# Nanobody design against the enamine deaminase RidA

The target is RidA, an enamine deaminase of the YjgF/YER057c/UK114 family from Pseudomonadota.

Target sequence: MTCDTVPSITRLNPPELGTPPGYSQIVEVTARRLIFIAGQTALDADGHLIGNNDFAAQAGQVFENLTIALRASGCTAANLVKLTVFLTDMDNLAPYREARNRFFSSVTPQAAPAVTLVEVSKLYGPDFLIEIEAIAAA

Starting nanobody, numbered sequentially along the chain: EVQLVESGGGLVQAGGSLRLSCAASGSSSEVISQRWYRQAPGKQRELVASILYFGFKTYVDSVKGRFTISRDNAENTLYLQMNSLKPEDTAVYYCWDLRVGARLEKYWGQGTQVTVSS

This is the structural model for those sequences.
Amino acid sequence: MTCDTVPSITRLNPPELGTPPGYSQIVEVTARRLIFIAGQTALDADGHLIGNNDFAAQAGQVFENLTIALRASGCTAANLVKLTVFLTDMDNLAPYREARNRFFSSVTPQAAPAVTLVEVSKLYGPDFLIEIEAIAAA
Amino acid sequence: EVQLVESGGGLVQAGGSLRLSCAASGSSSEVISQRWYRQAPGKQRELVASILYFGFKTYVDSVKGRFTISRDNAENTLYLQMNSLKPEDTAVYYCWDLRVGARLEKYWGQGTQVTVSS
């Protein structure tokens, strides 16, 4: 029953922290449920890598997996409050941002979570280029 | 249950164009992801193009710039516009849907033949 109690998700961008490109500086939450979504990689349901050496394809699969997790929890992208994004190569920042912006443009204009994005030397699978963990509120 | 039916295949000369359609029927379940796959004789089926519900599109390198995936939500139809066709594009093309109903469900079309002659 998602209509009886709507989470309070307030996105704050104090000007002193600068204007964030496509995310929120602060997300304040009052909610009945916090949903922790494990880091998603470019593996499909059968464990096959989608997009070997192809960042855009891997990002697509990661966002598909996030969508699956959200739907299983009765949520949409509007419920996301935090993302942590791991890249193996910061040269993929721009294509990551393109995929992210399209993903969040599918919901209300203020559904931008707080984001941490870092480059790491390796992800747990040697061919993974991106992993995203997430927190949703409902 | 959703049924996917591909159409628009056929024989075309190299350099030509075809537009494939994949019409969905049997349910109004929400689409999460849609793809086109192809399988040439004696080869494994390969992903060609993908579109997520929020419009994010990806393509295999061999078709980038030549093929365009799109959909018409009002007609519940997925498209693949194939331009500058090459003999190596010859294959059976399949559409694929990931949908949410009571649970997540995957559906395959029956396939449509594309033959590109030199």

All structures and binding effects here are computed rather than measured, and may be mistaken.

## The binder's CDR loops and the target's helices

Problem: Would you expect K57A to loosen the binder's hold on the target?

Solution: No, the predicted hold is about the same. The binder's Lys57, in CDR2, makes no lasting contact with the target, and neither does alanine. The template, meaning the best design so far and the base for each candidate, remains the starting sequence.

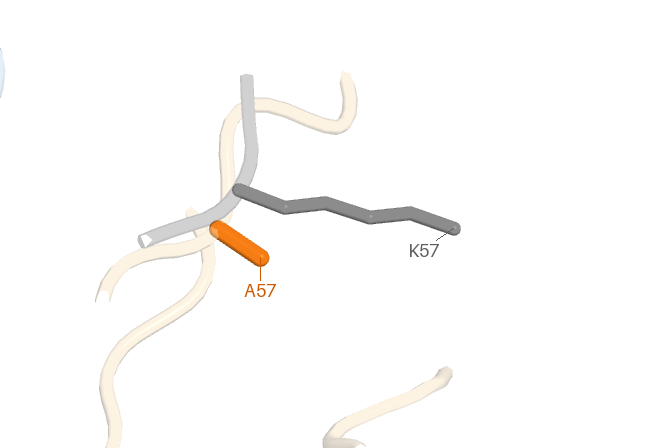
K57A is shown with the old side chain gray and the new one orange; target residues, blue in these close-ups, are too distant to appear. Each close-up shows one of several predicted models, with close polar atoms joined by dashes; some don't hold up in repeat predictions, and the text doesn't count them.

Problem: Is the candidate with G55H and L98W a worse binder than the template?

Solution: Yes, it is predicted to bind far worse, with no reliable placement on the target. In the template, CDR2's Gly55 only grazes the target's Arg102, while CDR3's Leu98 rests against the target's Glu64 and Ile68. Both changes add bulk, so either could crowd the interface. Neither is kept.

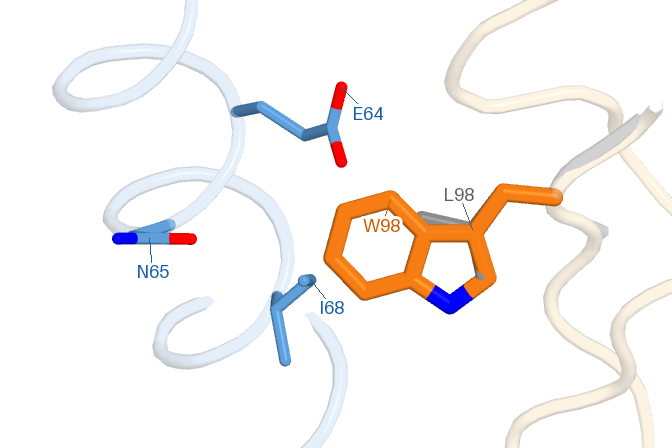
L98W, overlaid on the template's pose, is shown with the target's Glu64, Asn65 and Ile68.

Problem: How does the S33T candidate fare against the target, compared with the template?

Solution: It fares far worse in the prediction and is dropped. Ser33, in the binder's CDR1, lies against the target's Glu64 and hydrogen-bonds to it. Threonine keeps the hydroxyl, yet no convincing complex emerges, which suggests there is little room for its extra methyl group.

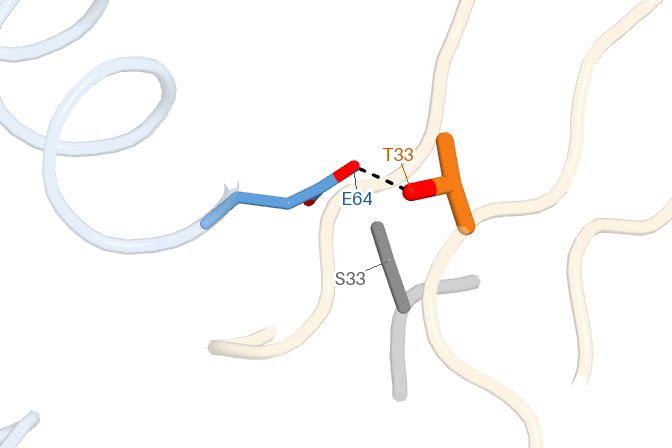
S33T is shown with the target's Glu64.

Problem: Does the binder bind the target better with R35E and F54Y?

Solution: No, predicted binding is far worse, and the pose becomes uncertain. The binder's Arg35 forms a salt bridge with the target's Glu64 and a hydrogen bond with its Gln61; glutamate would put like charges together. The binder's Phe54 nestles against the target's Phe63, Arg102 and Phe103, where tyrosine would bring a hydroxyl into largely nonpolar surroundings. Either could be responsible, and both are discarded.

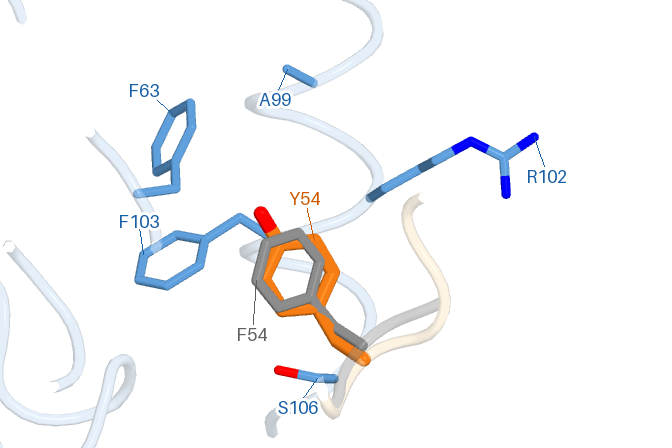
F54Y, overlaid on the template's pose, is shown with the target's Phe63, Arg102 and Phe103.

Problem: What does F56K do to the strength of the complex?

Solution: It greatly weakens the modelled complex and is not kept. The binder's Phe56, in CDR2, covers the target's Gly60, Ala99 and Arg102, whereas the lysine candidate finds no dependable fit. Lysine probably cannot replace a flat ring over such small residues, and it brings positive charge near the target's arginine.

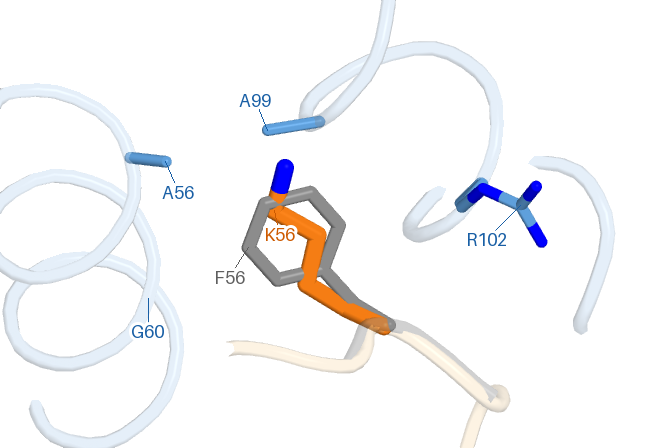
F56K, overlaid on the template's pose, is shown with the target's Ala56, Gly60, Ala99 and Arg102.

Problem: Would you expect S33I to loosen the binder's hold?

Solution: Yes, the predicted hold is far looser, with no trustworthy pose, so the binder keeps Ser33. Isoleucine cannot make serine's hydrogen bond to the target's Glu64. Like threonine, it also branches next to the backbone, so crowding is a plausible explanation for both results.

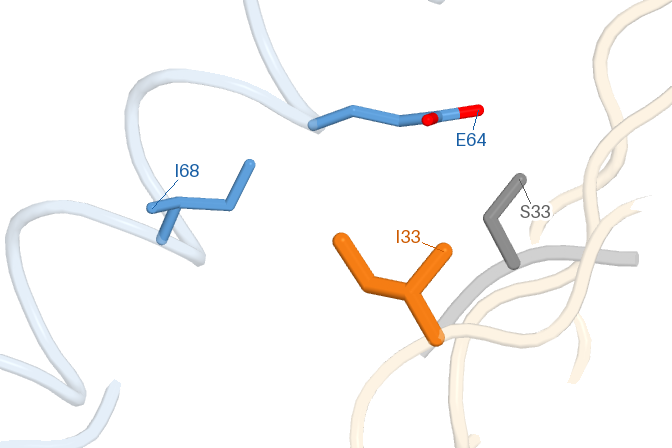
S33I is shown with the target's Glu64 and Ile68.

## CDR2 and its neighbors

Problem: Is the candidate with F56W and E105V a worse binder than the template?

Solution: No, it is predicted to bind better and becomes the template. Trp56 keeps phenylalanine's contacts with the target's Ala99 and Arg102, gives up Gly60, and reaches Ala56 and Glu98. It also hydrogen-bonds to the backbone of the target's Ala56, which a phenylalanine ring cannot do. Position 105, in the binder's CDR3, has no persistent contact before or after. Tryptophan is thus the likelier source of the gain, though the changes are not tested separately.

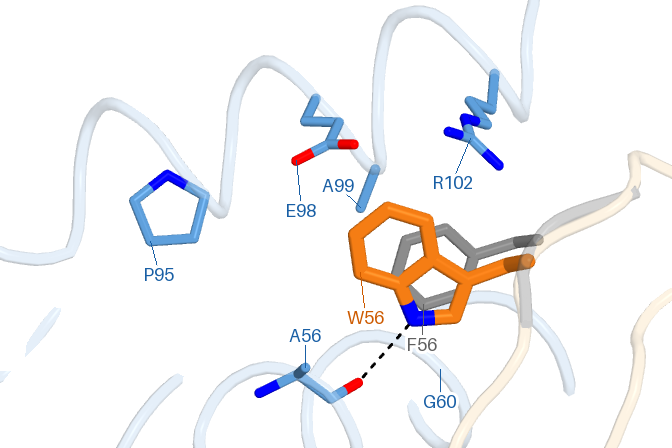
F56W is shown with the target's Ala56, Gly60, Glu98, Ala99 and Arg102.

Problem: How does the F54N candidate fare compared with the template?

Solution: It is predicted to fare far worse and is set aside. The binder's Phe54 lies against the target's Phe63, Arg102 and Phe103; with asparagine, no clear binding arrangement appears. A short, polar amide is probably a poor partner for the target's aromatic rings.

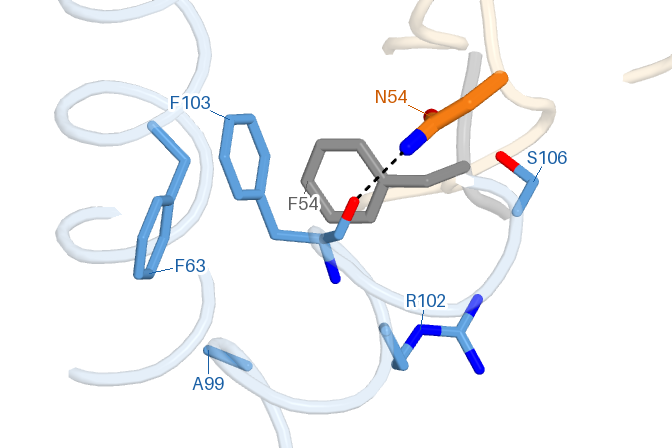
F54N is shown with the target's Phe63, Arg102 and Phe103.

Problem: Does the binder bind better with F54Q?

Solution: No, computed binding is far worse, again without a credible pose, and the binder keeps Phe54. Glutamine reaches farther than asparagine but still offers the target's Phe63 and Phe103 an amide. The two results suggest that this patch needs a nonpolar face, for which length is no substitute.

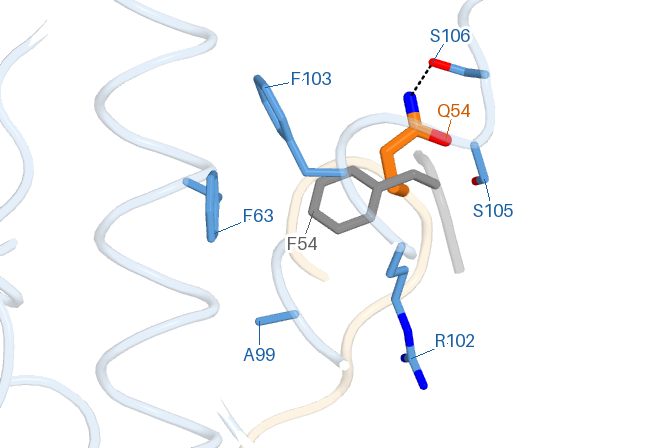
F54Q is shown with the target's Phe63, Arg102, Phe103 and Ser106.

Problem: What do R35N and L52Y do to the strength of the complex?

Solution: They weaken it greatly in the prediction, leaving the binder's placement unresolved. Asparagine is shorter than the binder's Arg35 and has no charge to pair with the target's Glu64. The binder's Leu52, in CDR2, sits against the target's Gly60 and Glu64, where tyrosine may be too large. Their effects cannot be separated, and neither is kept.

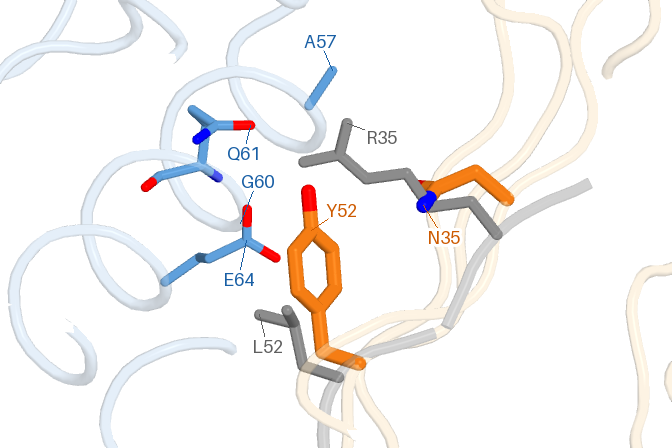
L52Y and R35N are shown with the target's Ala57, Gly60, Gln61 and Glu64.

## CDR3 and the target's nonpolar patches

Problem: Would you expect L104M to loosen the binder's hold?

Solution: No, it tightens the predicted hold, and this candidate becomes the template. The binder's Leu104, in CDR3, leans on the target's Ile68, and so does methionine. The longer, more flexible side chain may fit this nonpolar surface more closely, but the contacts alone do not explain the gain.

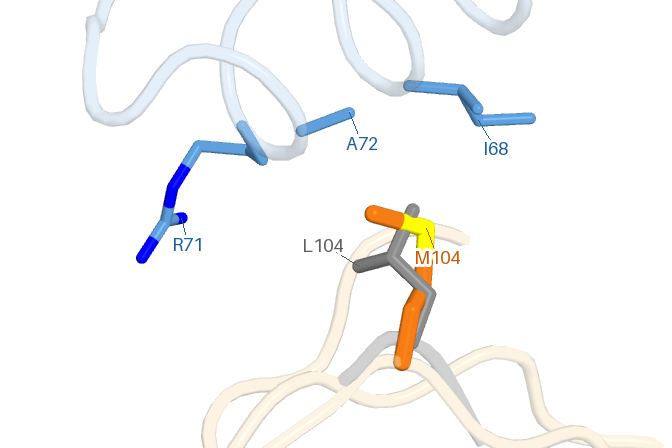
L104M is shown with the target's Ile68, Arg71 and Ala72.

Problem: Is the candidate with F54W and M104V a worse binder than the template?

Solution: Yes, it is predicted to bind worse, so neither change is kept. Trp54 still meets the target's Phe63, Arg102 and Phe103, and Val104 still meets Ile68. Elsewhere, the binder's Leu98 and Val100 pick up contacts with the target's Glu64 and Arg71 respectively, and its Lys106 forms a salt bridge with the target's Asp46. The binder's Thr58, however, loses the target's Ala56. The larger ring or the shorter valine may shift the fit, and the added contacts do not appear to compensate.

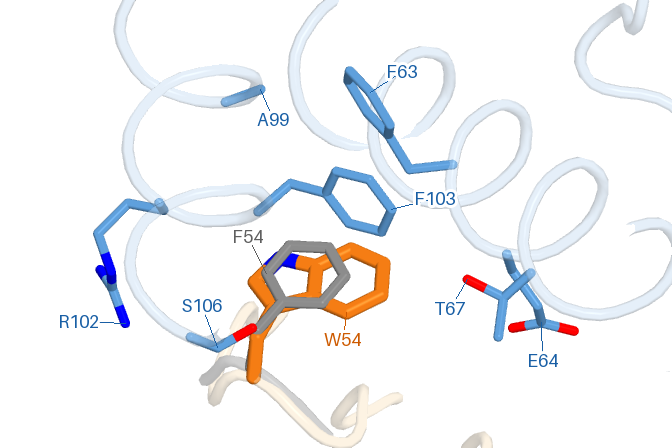
F54W is shown with the target's Phe63, Thr67, Arg102 and Phe103.

## CDR2 and CDR1 along the target's helices

Problem: How does the W56H candidate fare compared with the template?

Solution: It fares far worse in the prediction, with no well-defined pose, and is dropped. The binder's Trp56 spans the target's Ala56, Glu98 and Ala99 and hydrogen-bonds to the Ala56 backbone. Histidine can also donate a hydrogen bond, but its smaller, more polar ring probably covers too little of this surface.

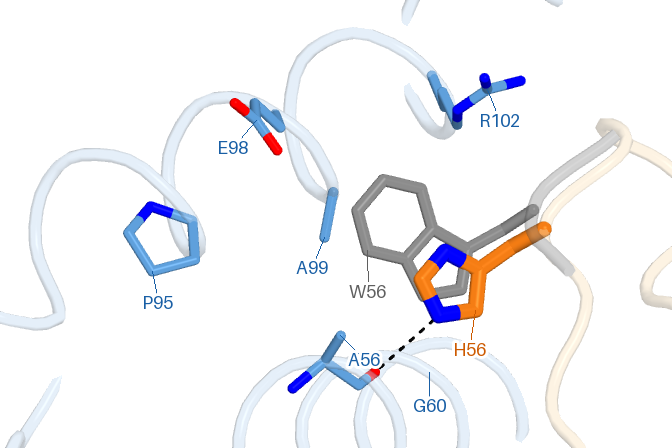
W56H is shown with the target's Ala56, Glu98, Ala99 and Arg102.

Problem: Does the binder bind better with Y53G and W56Y?

Solution: No, predicted binding is far worse, and the template stands. Glycine loses the contact that the binder's Tyr53 makes with the target's Thr67, and may make CDR2 more flexible. Tyr56 keeps the hydrogen bond to the target's Ala56 backbone and still touches Ala99, but otherwise packs against Gly60 and Arg102 instead of Ala56 and Glu98. The binder's Thr58 also loses the target's Ala56. Whichever change matters more, keeping the hydrogen bond is not enough.

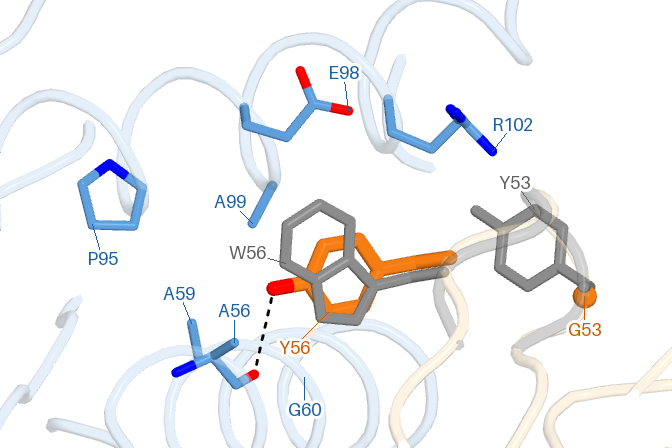
W56Y and Y53G are shown with the target's Ala56, Gly60, Glu98, Ala99 and Arg102.

Problem: What do L52Y and T58K do to the strength of the complex?

Solution: They greatly weaken the modelled complex, whose arrangement becomes doubtful, and both are discarded. The binder's Leu52 rests on the target's Gly60 and Glu64, and its Thr58 on the target's Ala56 and Ala57. Such small target residues allow a close approach that larger side chains could obstruct. Both candidates containing Tyr52 fare badly, but each carries another change.

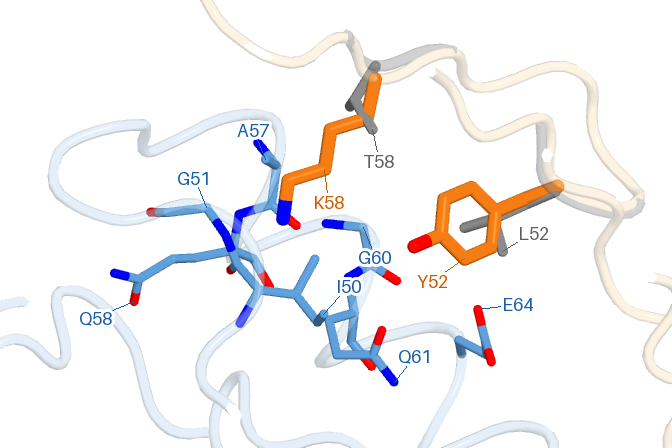
L52Y and T58K, overlaid on the template's pose, are shown with the target's Ala57, Gly60, Gln61 and Glu64.

Problem: Would you expect I32F and R35P to loosen the binder's hold?

Solution: Yes, the predicted hold is far looser, and no reliable pose remains. The binder's Ile32, in CDR1, touches the target's Thr67, where phenylalanine may be too bulky. Proline cannot make Arg35's bonds to the target's Gln61 and Glu64, and could distort the binder's backbone. The cause is unresolved, and neither change is kept.

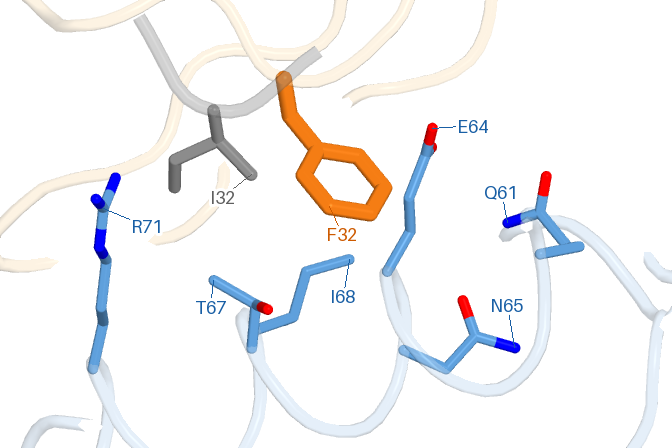
I32F is shown with the target's Glu64, Thr67, Ile68 and Arg71.

Problem: Is the R35F candidate a worse binder than the template?

Solution: Yes, it is predicted to bind far worse, without a convincing pose, and is dropped. Phenylalanine offers neither a charge for the target's Glu64 nor a hydrogen bond for its Gln61. As a lone change, it supports the inference that losing the binder's Arg35 also hurts the earlier paired candidates.

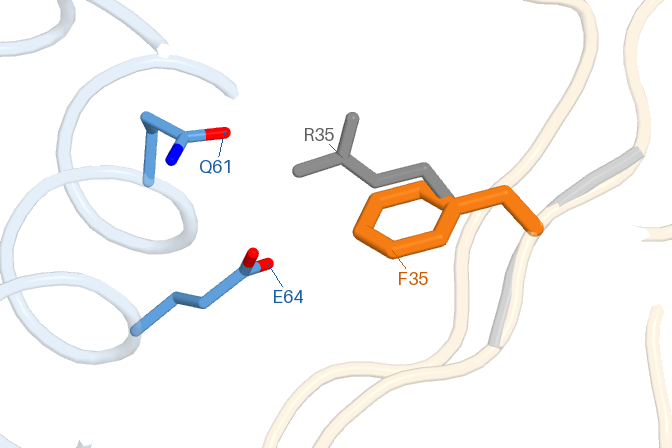
R35F, overlaid on the template's pose, is shown with the target's Gln61 and Glu64.

## The whole interface

The best design carries F56W, L104M and E105V. It is predicted to bind far better than the starting nanobody, with moderate confidence in its modelled interface.

Final sequence: EVQLVESGGGLVQAGGSLRLSCAASGSSSEVISQRWYRQAPGKQRELVASILYFGWKTYVDSVKGRFTISRDNAENTLYLQMNSLKPEDTAVYYCWDLRVGARMVKYWGQGTQVTVSS

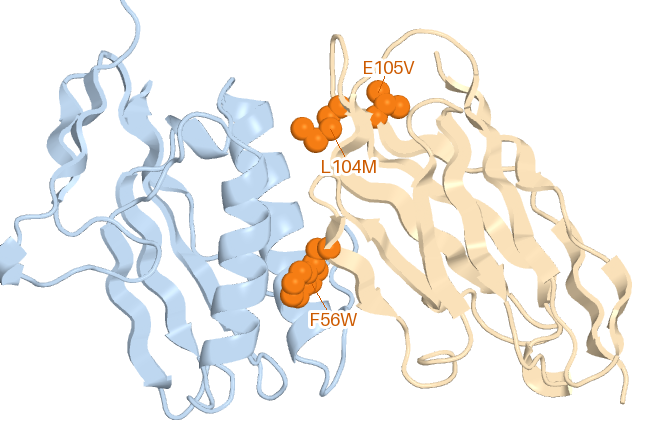
The final complex is shown with the target pale blue, the binder pale orange and the changed side chains as orange spheres.

The predictions favor a binder that meets the target's Glu64 with a small hydroxyl side chain, Ser33, and a long, positive one, Arg35, which also reaches the target's Gln61. They favor phenylalanine at binder position 54, against the target's Phe63, Arg102 and Phe103. At binder position 56 they favor a large aromatic ring, with tryptophan covering the target's Ala56, Glu98 and Ala99 and bonding to its backbone. Against the target's Ile68, methionine is preferred to leucine at binder position 104.

The binder's Ile32, Leu52, Tyr53, Thr58 and Leu98 supply further packing, but are changed only in pairs, so their individual needs are less certain. Its Glu30 and Lys64 form salt bridges with the target's Arg71 and Asp54 respectively, and are untested.

The predictions argue against branched side chains at binder position 33, removal of Arg35, polar amides at 54, and lysine or histidine at 56. More tentatively, they discourage added bulk where the binder lies close to the target's Ala57 and Gly60.